# Fitting a minibinder around a tyrosine of YfcG

A tyrosine at the end of a helix marks this site on the disulfide-bond oxidoreductase YfcG, from Pseudomonadota. A methionine and a tryptophan add nonpolar surface nearby, and charged side chains line the edges. All structures and binding outcomes described here are computed, and none has been tested by experiment.

Target sequence: MKLYMTEMSGNSFKVRVLASILELDYQSIRIDWENNEHKSDPFLKLNPRGQVPVMEIEDRVLWDSTAHLVYIARKYGGETWLPSDPLQMAEIMQWMAFAQNEVQFGLQWARGVTVYGRRPESFEGYLTDGKLALNILEEQLTKSGDWLALGRATLADIACYPYVKRSGEGNLPTTNYPEVEAWLSRCESLTGWIEMDPKI

Starting minibinder, 76 residues: SVDFSDLSYDEKRAFILSLLRNGDYDAIRSLPNSYDRYAASMFAINLIKKNPGLQSPEAKAFMQQLEAKYDFDDIR

Predicted structure:
Amino acid sequence: MKLYMTEMSGNSFKVRVLASILELDYQSIRIDWENNEHKSDPFLKLNPRGQVPVMEIEDRVLWDSTAHLVYIARKYGGETWLPSDPLQMAEIMQWMAFAQNEVQFGLQWARGVTVYGRRPESFEGYLTDGKLALNILEEQLTKSGDWLALGRATLADIACYPYVKRSGEGNLPTTNYPEVEAWLSRCESLTGWIEMDPKI
Amino acid sequence: SVDFSDLSYDEKRAFILSLLRNGDYDAIRSLPNSYDRYAASMFAINLIKKNPGLQSPEAKAFMQQLEAKYDFDDIR
Repeated sequence: MKLYMTEMSGNSFKVRVLASILELDYQSIRIDWENNEHKSDPFLKLNPRGQVPVMEIEDRVLWDSTAHLVYIARKYGGETWLPSDPLQMAEIMQWMAFAQNEVQFGLQWARGVTVYGRRPESFEGYLTDGKLALNILEEQLTKSGDWLALGRATLADIACYPYVKRSGEGNLPTTNYPEVEAWLSRCESLTGWIEMDPKI
Repeated sequence: SVDFSDLSYDEKRAFILSLLRNGDYDAIRSLPNSYDRYAASMFAINLIKKNPGLQSPEAKAFMQQLEAKYDFDDIR
């Protein structure tokens, strides 16, 4: 397996942490994003969206981190990270969708303003959606006690973790969300969990 | 030197604004890591666009060079 990535990508981190938990070997291919390699014609043939992560798997090319997580969990994770039962799978997929909505357009994009100077005029909207994301997570974890779905660690937790962990950098601190803070620490205590790059 | 990534949002804006007011565009270009150069460049573009007093011919040329080099989209 080859993973096209950068160290600044929280979505690439999702794939890396699951692969580490499952003790999988893969080749990391660092993209020269400063010189726009991700927008080059060769890279756009791998991923028409011009984004990382991208995986080469069995002579196939697969893009987006959500698809990578599904593949790795089903291929190598047995019934643990994404079970085959349709309702259990759907309950996990609710949080995968949430990670690509309120977490992304709220928490991640608010951080994009403060860390990278992107779209500062939209900051208030990102803060609104980010607060909604943290409120939903806190309410769920208060109800469930430990994990977002199924009473154990699943893809739900991996998908939501990176940009919740970094939310304070986007002026969305977790200090008023004690169940979210406990959950972040609980993720980090999983065997095979890796440290996020400081520059993500 | 300053580690740009360690600055708060307001500190980043104040730091870049000071460089632009002094015409010190090389300080932005010479930041030691690529993530800080990208971020500082985005802050500079936004500050020049927002502040008519920063829009000298030299600042506009600098902004044009940055816009030609960098993509504004987030890496996901």

The tyrosine is target Y116, and binder helix 3 surrounds it with Y38, A39, M42 and F43. From helix 1, binder Y9 rests against target V113, T114 and F123, while the binder's acidic tail pairs with target K39 and R118. Each candidate is made from and compared with the template, the best design so far.

## Y9W, D74I and R76Q

With Y9W, D74I and R76Q, predicted binding is far weaker. The substitutions enlarge the helix 1 ring, remove the tail carboxylate paired with target R118, and neutralize the side chain lying against target Q51. The candidate cannot be placed reliably on the target, so the cause remains open.

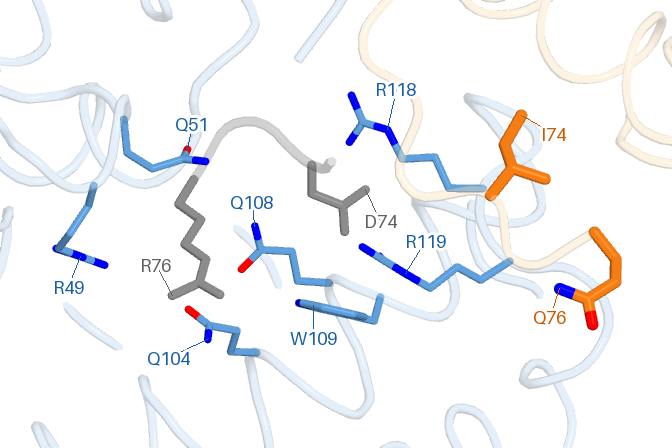
R76Q and D74I, laid onto the template's pose near target R49, Q51 and R118, with old side chains gray, new ones orange and target residues blue. These views use one predicted model apiece and draw its polar contacts as dashes; the discussion ignores those that don't recur across predictions.

## S34A, Y35E and R76F

The candidate carrying S34A, Y35E and R76F scores about level with the template. On helix 3, A34 adds contact with target W33, while E35 gives up that tryptophan and hydrogen-bonds to target Y116 instead of E7. Binder F76 settles against target T6, M8 and S9. Gains and losses may cancel.

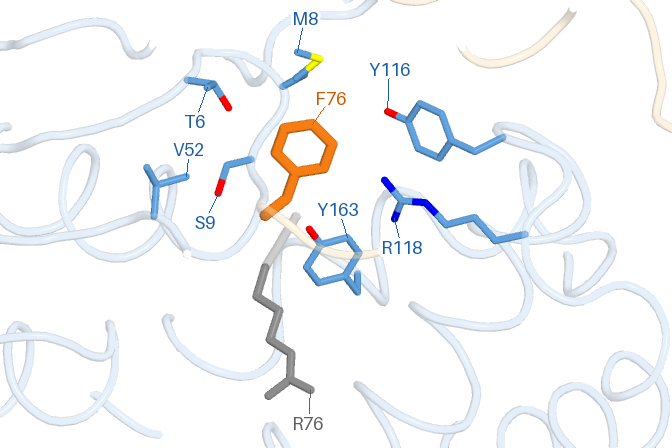
R76F near target T6, M8 and S9.

## N46G, K69M and Y70F

Together, N46G, K69M and Y70F leave predicted binding essentially unchanged. Glycine in helix 3 loses the hydrogen bond to the target G117 backbone, M69 in helix 4 loses a backbone bond to target N36, and tail position 70 stays peripheral. Those polar links appear dispensable here.

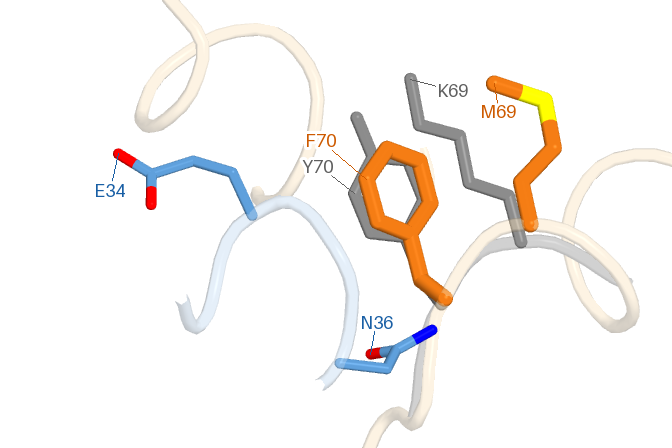
K69M and Y70F beside target E34 and N36.

## S5L and F43W

The pair S5L and F43W comes out far behind in the prediction. Leucine in the binder's opening loop loses serine's hydrogen bond to target K199. On helix 3, W43 still covers target Y116 and G117 and adds a bond to the V115 backbone, but binder Y9 leaves target F123. The larger ring may unsettle neighboring packing, though its effect is not isolated.

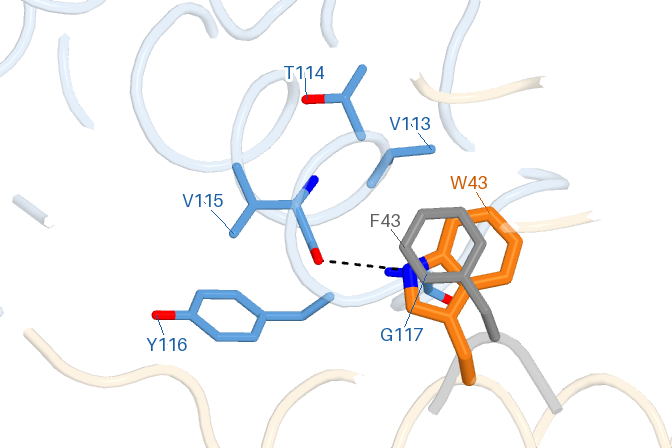
F43W against target V115, Y116 and G117.

## D74Q and I75A

Predicted binding holds about steady with D74Q and I75A. The tail surrenders its salt bridge to target R118 and its packing against W33, while binder F72 gains contact with target H38 and K39. The tail may compensate by rearranging.

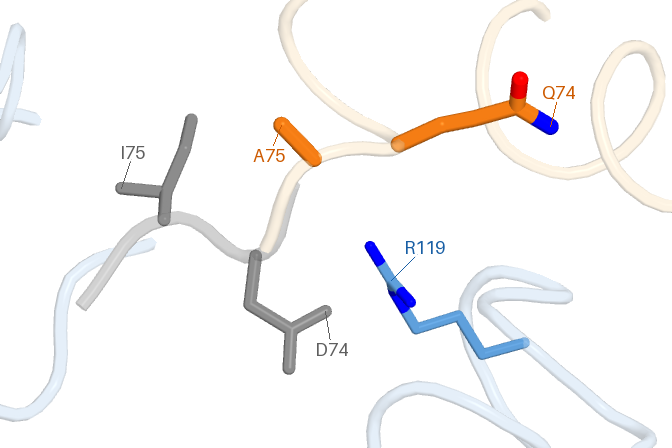
D74Q and I75A near target R119, with the old binder laid onto the new pose.

## Y9F, Y35K and N46E

Combining Y9F, Y35K and N46E gives a candidate that scores far below the template. Binder position 9 loses its hydroxyl, a positive charge replaces the ring against target M8 and W33, and a carboxylate replaces the amide bonded to target G117. Burying those charges could be costly, but no dependable pose is available to show it.

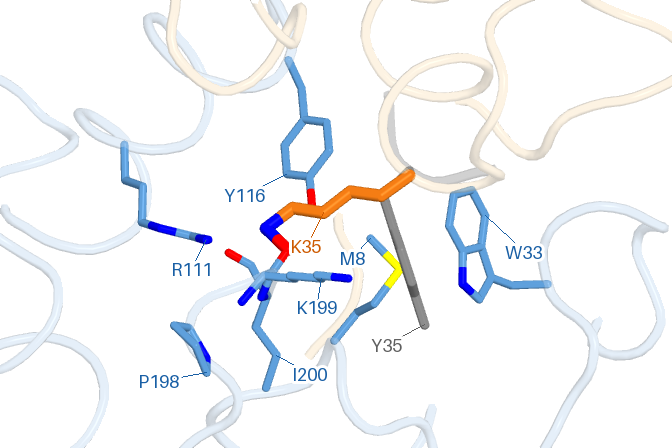
Y35K among target M8, W33, R111 and Y116.

## Y9H, Y38K and D74E

Predicted binding is much weaker with Y9H, Y38K and D74E. In the template, binder Y38 lies against target W33 and Y116 and hydrogen-bonds to R118, which lysine might repel. Histidine also makes the helix 1 contact more polar, and glutamate lengthens the tail's acid. The pose is again too uncertain to separate these effects.

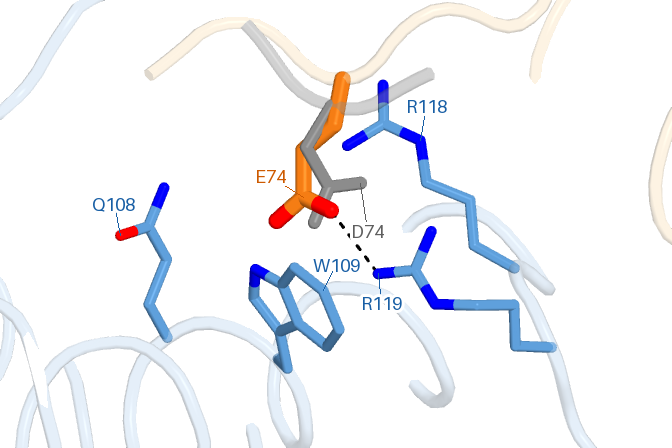
D74E near target W109, R118 and R119.

## Y35R and I75V

The Y35R and I75V candidate roughly ties in the prediction, so the starting design remains the template. Binder R35 hydrogen-bonds to target Y116 and the K199 backbone but approaches the like charge of R111. The shorter V75 only grazes target W33, and binder D74 loses its salt bridge, perhaps offsetting the new bonds.

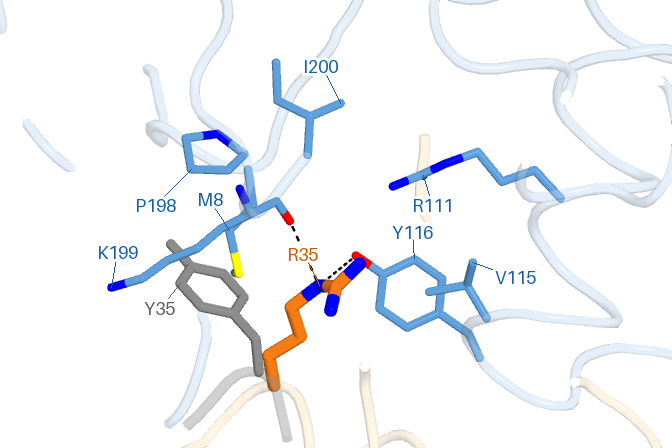
Y35R among target R111, Y116 and K199.

## M63K and R76F

With M63K and R76F, predicted binding is stronger, and this candidate becomes the template. Binder R76 sits near the positive target R49, whereas F76 nestles against target M8, W33 and Y116, a good setting for an aromatic ring. Position 63, on helix 4, makes no lasting contact in either form. F76 is thus the likelier contributor, although it brings no net gain alongside S34A and Y35E, where it sits differently.

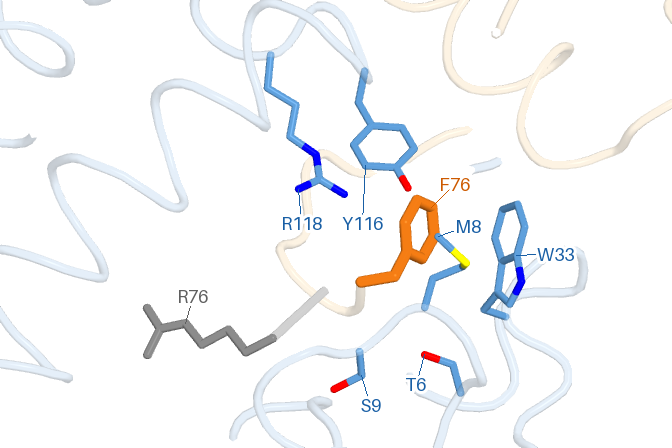
R76F among target M8, W33 and Y116, with the old binder laid onto the new pose.

## Y35L, Y38Q and D73Q

The set Y35L, Y38Q and D73Q scores below the new template. Binder L35 retains contact with target M8 and W33, but Q38 loses the ring's packing and its hydrogen bond to target R118. In the tail, Q73 lacks the salt bridge that D73 now makes with target K39. Either loss could matter.

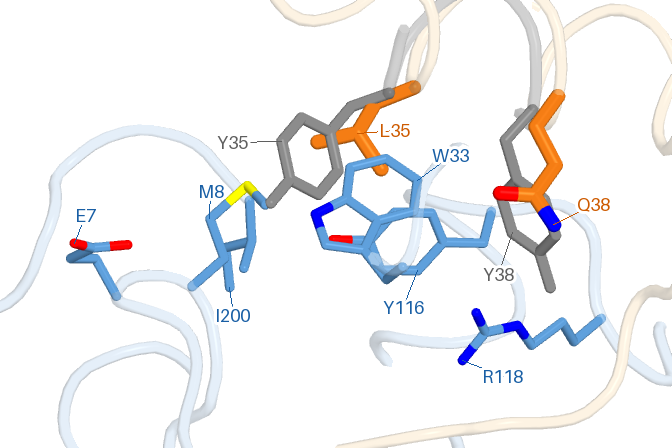
Y35L and Y38Q near target M8, W33, Y116 and R118.

## F43Q, D74A and I75L

Introducing F43Q, D74A and I75L puts the candidate far behind in the prediction. Binder Q43 merely skims target Y116 and G117, which phenylalanine covers, and helix 1 loses links to target F123 and T114. Binder A74 forfeits the salt bridge to target R118, and L75 shifts to target Q51. Since changes at 74 and 75 are tolerated earlier, F43Q is the main suspect.

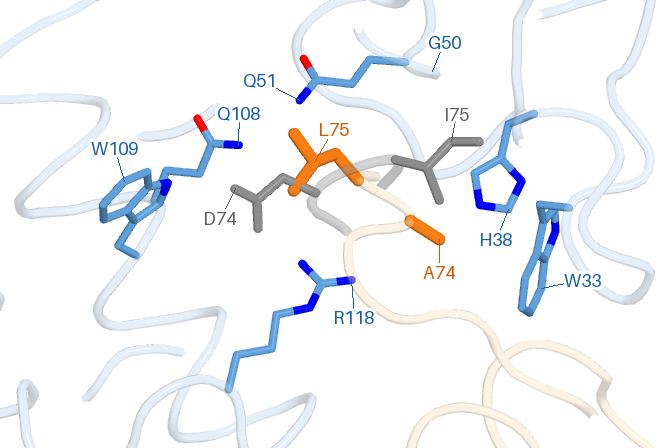
I75L and D74A near target W33, Q51 and R118.

## Y35F and D73I

Predicted binding is weaker with Y35F and D73I. Binder F35 stays against target M8 and W33 but has no hydroxyl to bond with the latter. Binder I73 exchanges the salt bridge to target K39 for packing against W33 and H38, while binder F76 leaves W33. The new nonpolar contact apparently does not repay these losses.

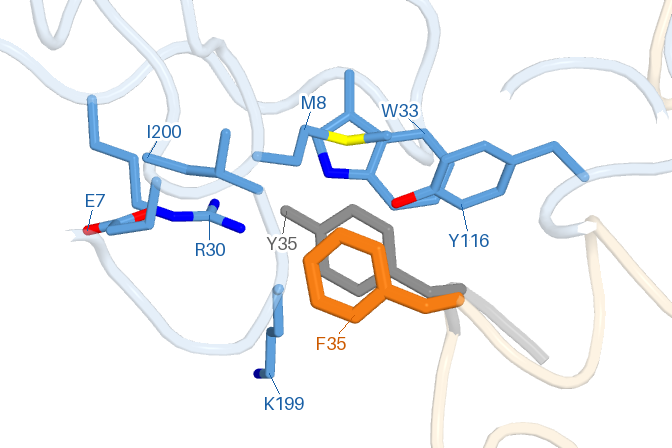
Y35F beside target M8, W33 and K199.

## R13K, Y35L and M42L

The candidate with R13K, Y35L and M42L comes out ahead in the prediction, and all three substitutions enter the template. Binder L35 fits against target M8, W33 and Y116, and L42 reaches target R118 as well as G117. Position 13, on helix 1, stays off the interface. The leucines plausibly suit this surface, which suggests that the earlier setback with Y35L owes more to Y38Q or D73Q.

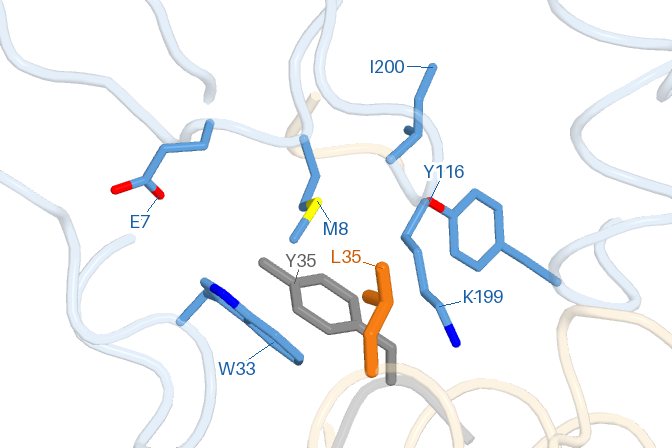
Y35L among target M8, W33 and Y116.

## F43W, F72Y and D73P

With F43W, F72Y and D73P, the design scores far below the template. Binder W43 adds hydrogen bonds to the target backbone at T114 and Y116, and Y72 leans on target R118, but P73 loses the salt bridge to target K39. These contacts do not readily explain so large a drop. Proline may constrain the tail, and tryptophan may again be too bulky.

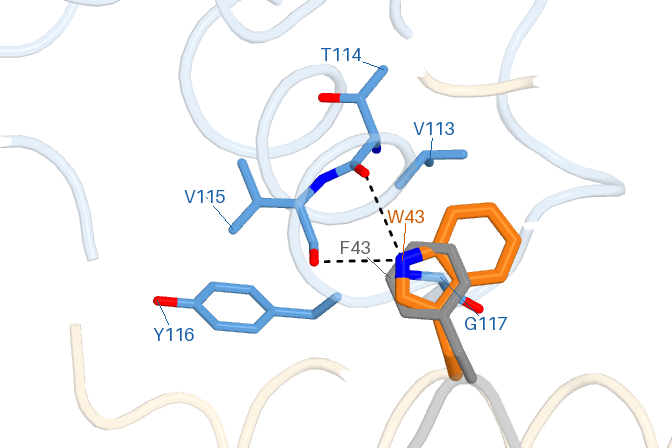
F43W against target T114, Y116 and G117.

## Y38L, L42R and D74N

The combination of Y38L, L42R and D74N falls behind in the prediction. Binder L38 loses tyrosine's hold on target Y116 and R118, and R42 brings a positive charge close to that arginine. Neutral N74 gives up salt bridges to target R118 and R119. Poorer packing and poorer charge matching may both contribute.

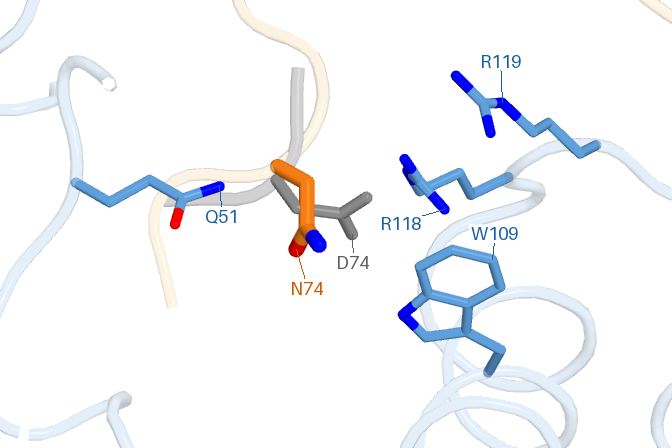
D74N near target Q51, R118 and R119.

## N33D, F72P and D73N

Predicted binding is stronger with N33D, F72P and D73N, and all are kept. In the loop before helix 3, binder D33 forms a salt bridge with target K199, where asparagine has no regular partner. The P72 backbone and N73 both hydrogen-bond to target R119. Although position 73 loses its charge, binder D71 and D74 pair with target K39, which may explain why that loss is affordable here.

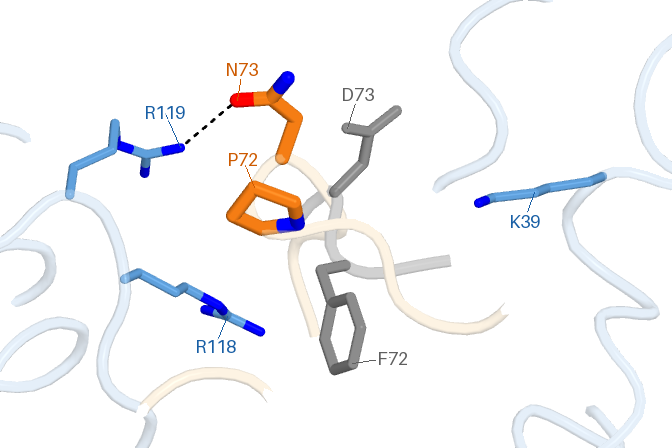
D73N and F72P near target K39, R118 and R119.

## The resulting design

The best design carries R13K, N33D, Y35L, M42L, M63K, F72P, D73N and R76F. It scores far above the start, and its interface is predicted with confidence.

Its sequence: SVDFSDLSYDEKKAFILSLLRNGDYDAIRSLPDSLDRYAASLFAINLIKKNPGLQSPEAKAFKQQLEAKYDPNDIF

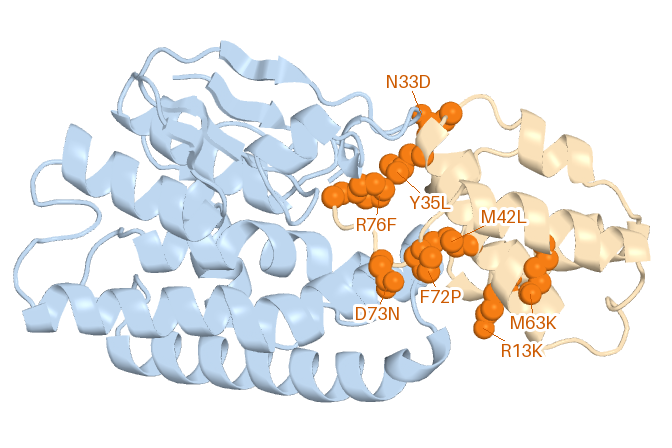
The whole complex, with the target pale blue, the binder pale orange and side chains that differ from the start as orange spheres.

## What YfcG wants from a binder

The predictions favor nonpolar side chains around target Y116: leucines at binder positions 35 and 42, alanine at 39, and phenylalanines at 43 and 76, the last also covering target M8 and W33. They favor keeping binder Y38, which combines ring packing with a hydrogen bond to target R118, and Y9 on helix 1. Every candidate altering 9, 38 or 43 falls behind, though always with other substitutions present.

At the edges, the favored design matches the target's positive charges, with aspartate at binder 33 for K199, aspartates at 71 and 74 for K39, and hydrogen-bond acceptors at 72 and 73 for R119. The predictions argue against tryptophan or glutamine at binder 43, removing the ring at 38, and placing positive charge beside target R118.